Reading a Nanobody Interface, Edit by Edit

The target is a pyridoxamine 5'-phosphate oxidase N-terminal domain-containing protein, or possibly one domain of it. Its site runs along beta strands and onto neighbouring loops and helices.

Target sequence: MTKLDDDARKILEGKNFIFLATVNPDGSPQVTPTWVDTDGHYVLINTAVGRVKHRNVKKNPQVALAITEQGNPYKLVMIKGRVIEEVTGHVAEDHIDKMAKKYTGAEKYQNRRPGEKRVLLKIEPHHVSRMR

Starting binder, a 123-residue nanobody: DVQLVESGGGLVQPGGSLRLSCAASGRISSRFAMGWFRQAPGKEREFIGAIGGISGKTYYALSEKGRFTISRDNSKNTLYLQMNSLRPEDTAVYYCAAVLFRVSERSEDWDYWGQGTLVTVSS

Here is the predicted structure of the unmutated complex.
Amino acid sequence: MTKLDDDARKILEGKNFIFLATVNPDGSPQVTPTWVDTDGHYVLINTAVGRVKHRNVKKNPQVALAITEQGNPYKLVMIKGRVIEEVTGHVAEDHIDKMAKKYTGAEKYQNRRPGEKRVLLKIEPHHVSRMR
Amino acid sequence: DVQLVESGGGLVQPGGSLRLSCAASGRISSRFAMGWFRQAPGKEREFIGAIGGISGKTYYALSEKGRFTISRDNSKNTLYLQMNSLRPEDTAVYYCAAVLFRVSERSEDWDYWGQGTLVTVSS
Repeated sequence: MTKLDDDARKILEGKNFIFLATVNPDGSPQVTPTWVDTDGHYVLINTAVGRVKHRNVKKNPQVALAITEQGNPYKLVMIKGRVIEEVTGHVAEDHIDKMAKKYTGAEKYQNRRPGEKRVLLKIEPHHVSRMR
Repeated sequence: DVQLVESGGGLVQPGGSLRLSCAASGRISSRFAMGWFRQAPGKEREFIGAIGGISGKTYYALSEKGRFTISRDNSKNTLYLQMNSLRPEDTAVYYCAAVLFRVSERSEDWDYWGQGTLVTVSS
């Protein structure tokens, strides 16, 4: 198990967008930008139940991630990892509100669609690398 | 095949404490999330809390935080619910549940269920 070092945690805690790569059922890649968080051990990504990335990780939990510091594309972290847990309910709904506050300043996430359910993905890093 | 067997229920006075156990057998491992639900007469099953499989992190329903503590002993493959400061409103059948991967407050998202153990809080 690979731990996130201080530099990786700092980039993940910042207002930087992470690019999450997942594997489609046919083996082809999907990449999407998203908000990111960490608890110091896992990479945390909040999405909606039923999105392509969510369906992909249910079938194949292997993921790759890339994140750059805003304004410095050469200060980056790349992570290979595995989704090891997902959480729904008030924990996931509160977490997307936390992310909205982090990235936009709003107290609540404003772009929920009718009937949308949030899901929090916990990603265990297996390999962490950087470009300097 | 997974079996979940709850024990430790019974009659307890208001303000008392009770510890429930859920013994898991079959393929339950550290990868399964395990949780507690309860069902009072005439009500739907209510999420109490859960412990994540690989993560080991505990999650609690918003309303139950503070009086109940969930723990798991992987060497005994057993989930526990420590209940303190019990109130008559805590009277319910308490269910153990397990699922691979997802921790959810919704009972329909859990794959395996025990038969339940009755807790009665009364004078």

Numbering is sequential along each chain, with no antibody scheme. The site includes the target's strand residues V83 to V87 and K122, loop residues Y42, T88, G89 and K117, and helical K58, H90 and V91. Every structure and every effect on binding here is computed, not measured. Each variant edits the running best binder, initially the starting design.

1. Is F101→L/R102→Y/R106→S tolerated without loss of affinity? Prediction: No, affinity is lost. In the binder's CDR3 loop, F101 lies against target V83, E85 and E86, R102 forms a salt bridge with E86, and R106 sits near target K117. Losing the ring or the salt bridge may hurt, but the variant cannot be placed reliably, so no single edit takes the blame. We keep the starting design.

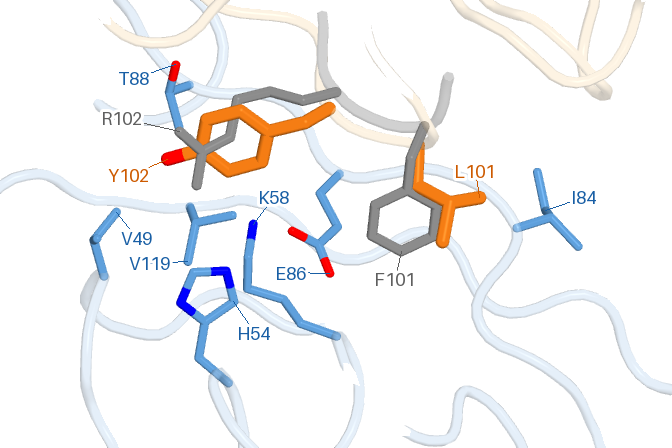
Binder edits F101→L/R102→Y near target K58, I84 and E86, with old side chains gray, new ones orange and target residues blue. Dashes in these pictures mark polar contacts in a single prediction; the discussion ignores those that don't recur across predictions.

2. What is the expected effect of I54→N/S55→L/R106→S? Prediction: Diminished binding. In CDR2, I54 rests on target I84, while S55 touches target Y42 and hydrogen-bonds to E85. The new arrangement is uncertain, but making a greasy contact polar and a polar contact greasy plausibly mismatches both. We discard all three edits.

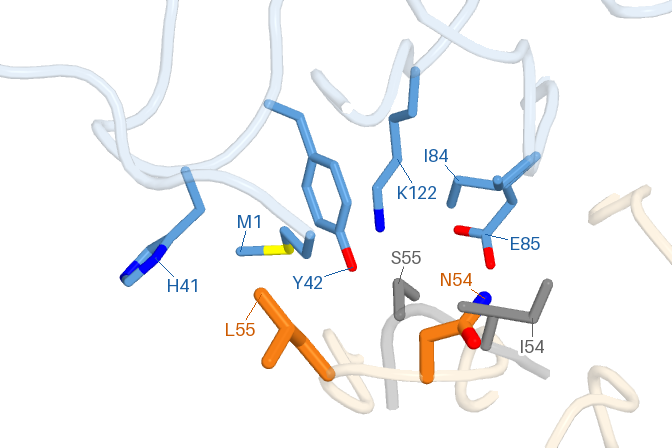
Binder edits I54→N/S55→L near target Y42, I84 and E85.

3. How would binding shift with G52→L/S55→R/Y59→D? Prediction: It would likely weaken. Binder G52 grazes target E85, S55 bonds to it, and Y59 bonds to both E85 and K122 while leaning on V87. No dependable complex emerges, though aspartate may repel E85 and the larger side chains may crowd it. The running best stands.

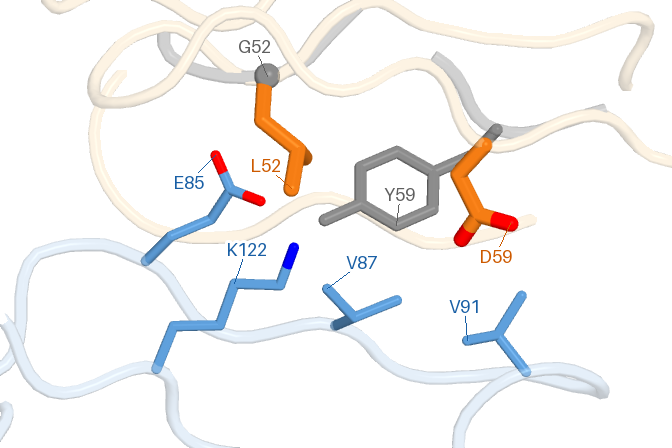
Binder edits G52→L/Y59→D, laid onto the earlier pose, near target E85, V87 and K122.

4. Does S29→D/F101→M/V103→I improve binding? Prediction: Yes. Binder M101 adds packing against target I84 and a backbone-to-backbone hydrogen bond with E86. Binder I103 keeps valine's backbone bonds to E86 and T88, and its longer side chain also reaches V87. Position 29 makes no lasting contact either way. A closer fit along the strand may outweigh the loss of binder R102's salt bridge and E105's packing on target H90. All three edits enter the running best.

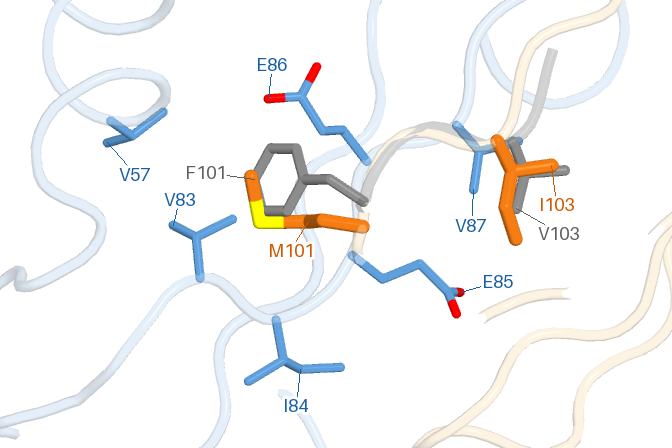
Binder edits F101→M/V103→I beside target V83 through V87.

5. Your verdict on K57→S: tighter, looser, or the same? Prediction: Tighter. Binder K57 only brushes target K122, whereas S57 hydrogen-bonds to it. The likely benefit comes from offering that lysine a small hydroxyl partner in place of another positive charge. We carry S57 forward.

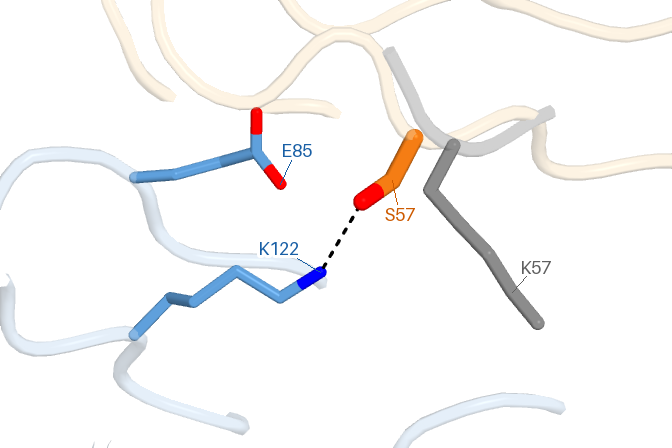
Binder edit K57→S near target E85 and K122.

6. Can the binder take V99→S/L100→F/S107→A without losing affinity? Prediction: Yes, and affinity even improves. None of these CDR3 positions steadily touches the target, before or after. Elsewhere, binder S104 gains a hydrogen bond to target T88, also seen in the starting design, while M101 loses its packing on E85. The loop may settle differently, but direct contacts do not explain the gain. This variant becomes the running best.

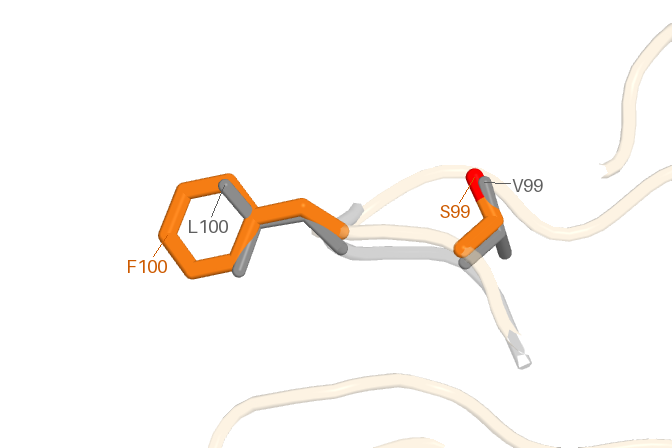
Binder edits V99→S/L100→F, with no target residue close enough to draw.

7. What should we expect from G52→R/S57→R/E105→R? Prediction: Greatly diminished binding. Binder E105 lies against target G89 and hydrogen-bonds to H90's backbone and side chain, S57 bonds to target K122, and G52 skims E85. The variant has no trustworthy placement, but three bulky cations could disrupt those bonds and put like charge beside K122 again. None is kept.

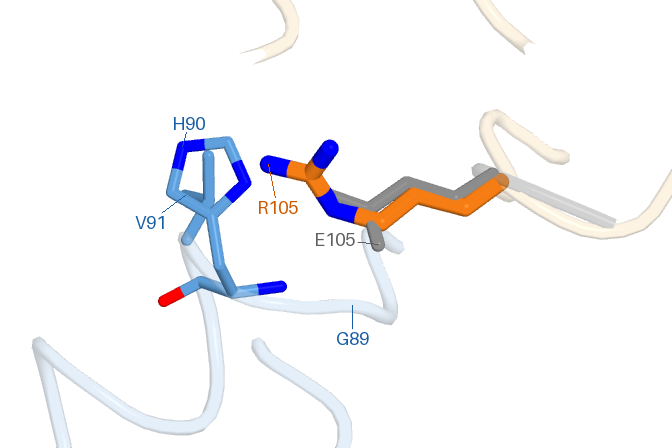
Binder edit E105→R, laid onto the earlier pose, near target G89, H90 and V91.

8. Which way would binding move with G52→Y/I54→Y/E105→R? Prediction: It would likely weaken sharply. Large rings replace the binder's glycine beside target E85 and its isoleucine on I84, and the carboxylate serving target H90 disappears again. Crowding and lost bonds are plausible, though the new contacts are unknown. Both E105→R variants also enlarge position 52, so we cannot separate those effects. The running best holds.

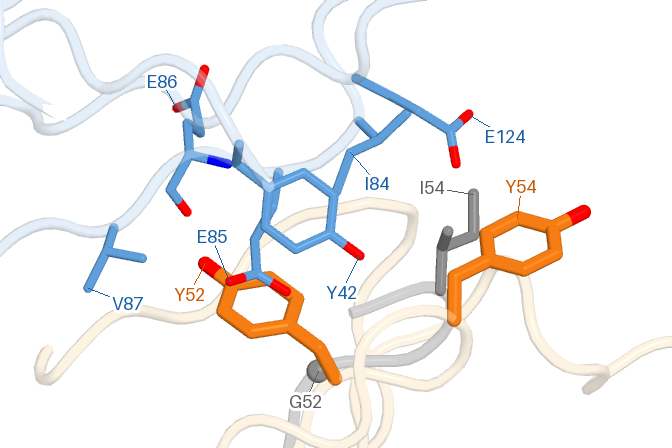
Binder edits G52→Y/I54→Y, laid onto the earlier pose, near target Y42, I84 and E85.

9. Does R106→I improve binding? Prediction: No, it is roughly neutral. Binder R106 puts positive charge near target K117, and isoleucine removes that charge while making only glancing contact. The apparent repulsion probably costs little, perhaps because water screens it. We retain R106.

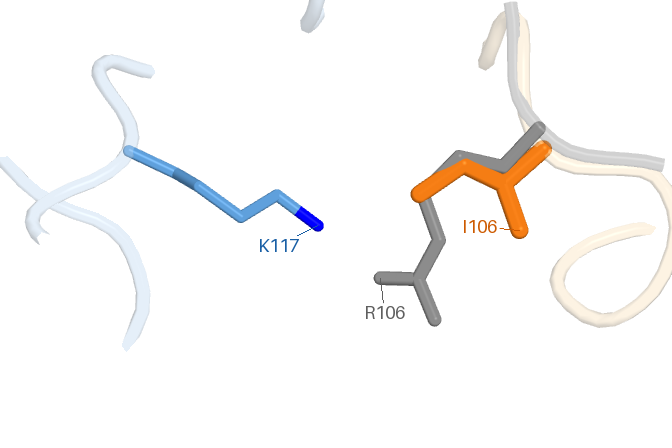
Binder edit R106→I near target K117.

10. Tighter, looser, or the same with S55→G? Prediction: Much looser. Glycine makes a backbone hydrogen bond to target Y42 but gives up serine's packing there and its bond to E85. Binder I54 also loses contact with target I84, and Y59 loses its bond to K122. Serine may therefore steady CDR2 in a way flexible glycine cannot. S55 stays.

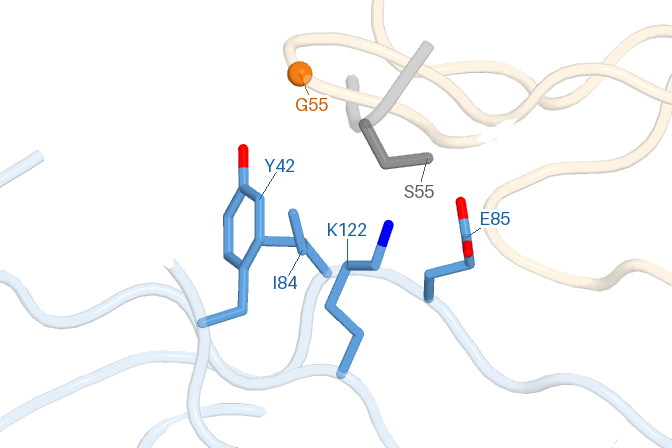
Binder edit S55→G near target Y42, I84, E85 and K122.

11. Is S55→W tolerated without loss of affinity? Prediction: No, much affinity is lost. Tryptophan replaces the small hydroxyl beside target Y42 and E85, and no convincing bound structure results. Taken with glycine's outcome, this suggests that the position needs a side chain both compact and able to hydrogen-bond. We keep serine.

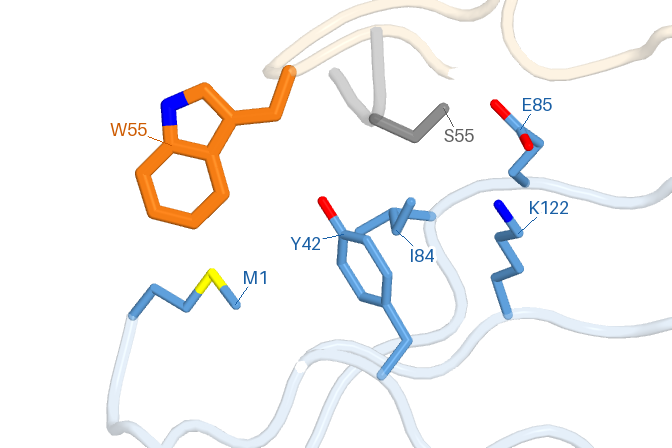
Binder edit S55→W, laid onto the earlier pose, near target Y42 and E85.

12. In brief, what effect do you expect from I54→L/Y59→F/S104→Y? Prediction: Greatly diminished binding. Phenylalanine lacks the hydroxyl through which binder Y59 bonds to target E85 and K122. Tyrosine at 104 adds bulk where serine bonds to target T88, and leucine changes the shape facing I84. Any of these could matter, and the complex is too uncertain to tell us which. We drop the variant.

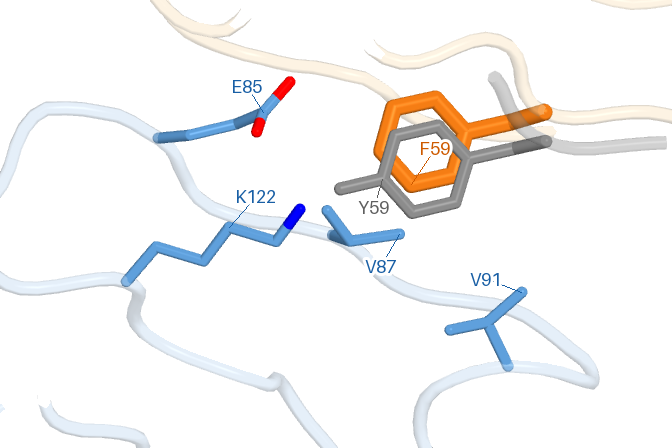
Binder edit Y59→F near target E85, V87, V91 and K122.

13. How would binding shift if the binder took on M101→Y? Prediction: It would likely weaken. Tyrosine preserves methionine's contact with target I84 and its backbone bond to E86, and even adds packing on E85 and E86. These contacts do not explain the loss, although flexible methionine may fit the strand more comfortably than a rigid ring. M101 stays.

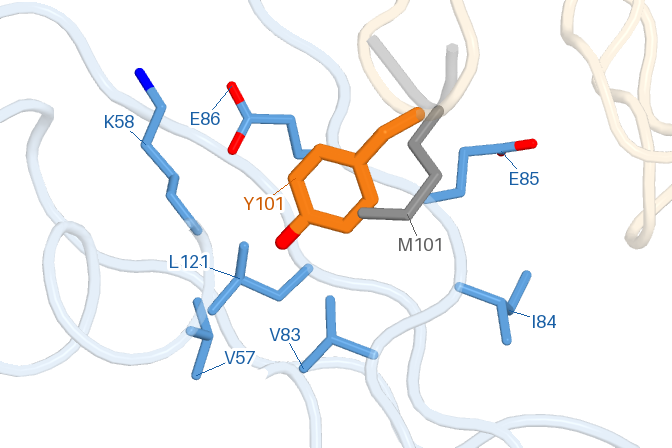
Binder edit M101→Y near target I84, E85 and E86.

14. Does R102→Y improve binding? Prediction: No, it makes binding worse. Binder R102 lies against target E86, close to the positive K58. Tyrosine touches E86 and T88, and binder I103 gains a backbone hydrogen bond to T88. Even without the earlier salt bridge, arginine's attraction to acidic E86 may be worth more than these additions. We retain R102.

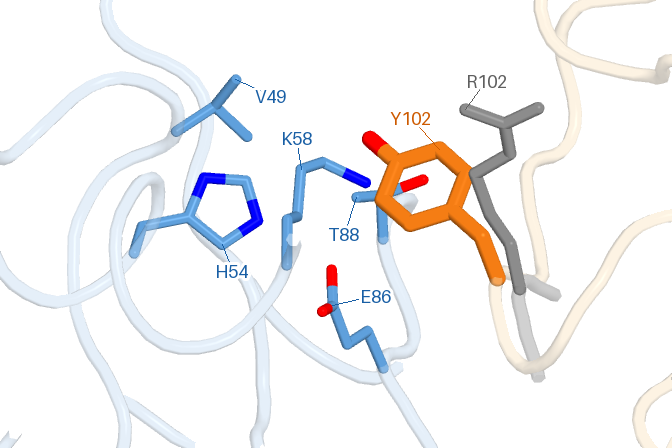
Binder edit R102→Y near target K58, E86 and T88.

15. What is your verdict on S57→R/M101→F/I103→L: tighter, looser, or the same? Prediction: Much looser. Arginine replaces the binder's hydroxyl partner for target K122 with a like charge, while the other edits reshape the side chains lying on target I84, E85 and V87. Repulsion and poorer fit are reasonable guesses, but there is no reliable complex to check them against. The running best is unchanged.

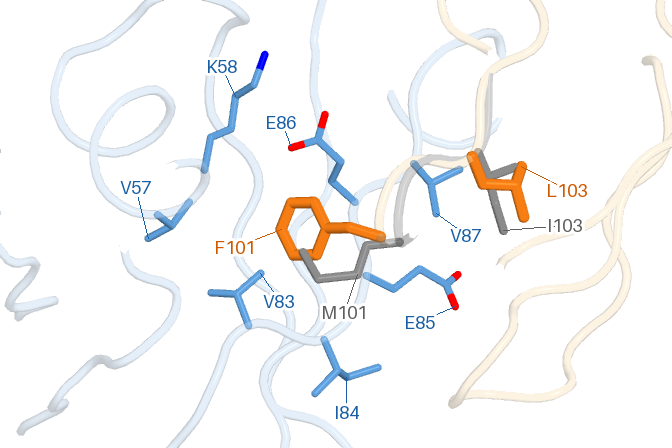
Binder edits M101→F/I103→L beside target V83 through V87.

The overall best is variant 6, carrying S29→D/K57→S/V99→S/L100→F/F101→M/V103→I/S107→A. It is predicted to bind far better than the starting design, with moderate confidence in the modelled interface.

Final sequence: DVQLVESGGGLVQPGGSLRLSCAASGRIDSRFAMGWFRQAPGKEREFIGAIGGISGSTYYALSEKGRFTISRDNSKNTLYLQMNSLRPEDTAVYYCAASFMRISERAEDWDYWGQGTLVTVSS

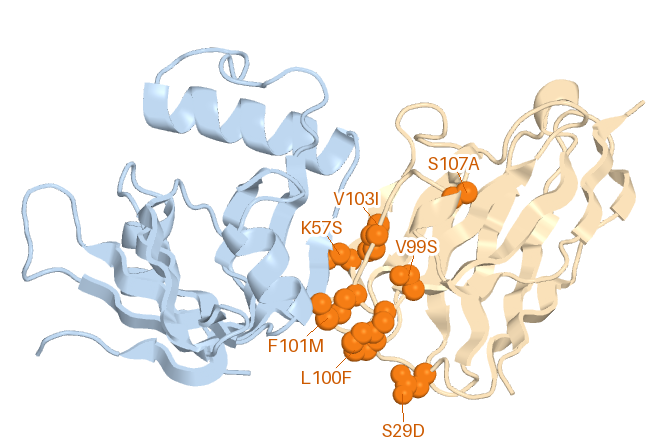
The whole final complex, with the target pale blue, the binder pale orange and side chains that differ from the start as orange spheres.

So what does this target want? The predictions favor a CDR3 whose backbone pairs with target E86 and T88, with nonaromatic, hydrophobic M101 and I103 covering target I84 and V87. Around them, they favor keeping binder R102 against target E86, a small hydroxyl at 104 for T88, and glutamate at 105 for H90. The evidence for positions 103 to 105 comes only from combined edits.

In CDR2, the predictions favor hydroxyls facing the target's E85 and K122: serine at 55 and 57 and, less directly tested, tyrosine at 59, with binder I54 resting on target I84. They argue against glycine or tryptophan at binder position 55, positive charge at 57, tyrosine at 101 or 102 and, more tentatively, bulk at 52.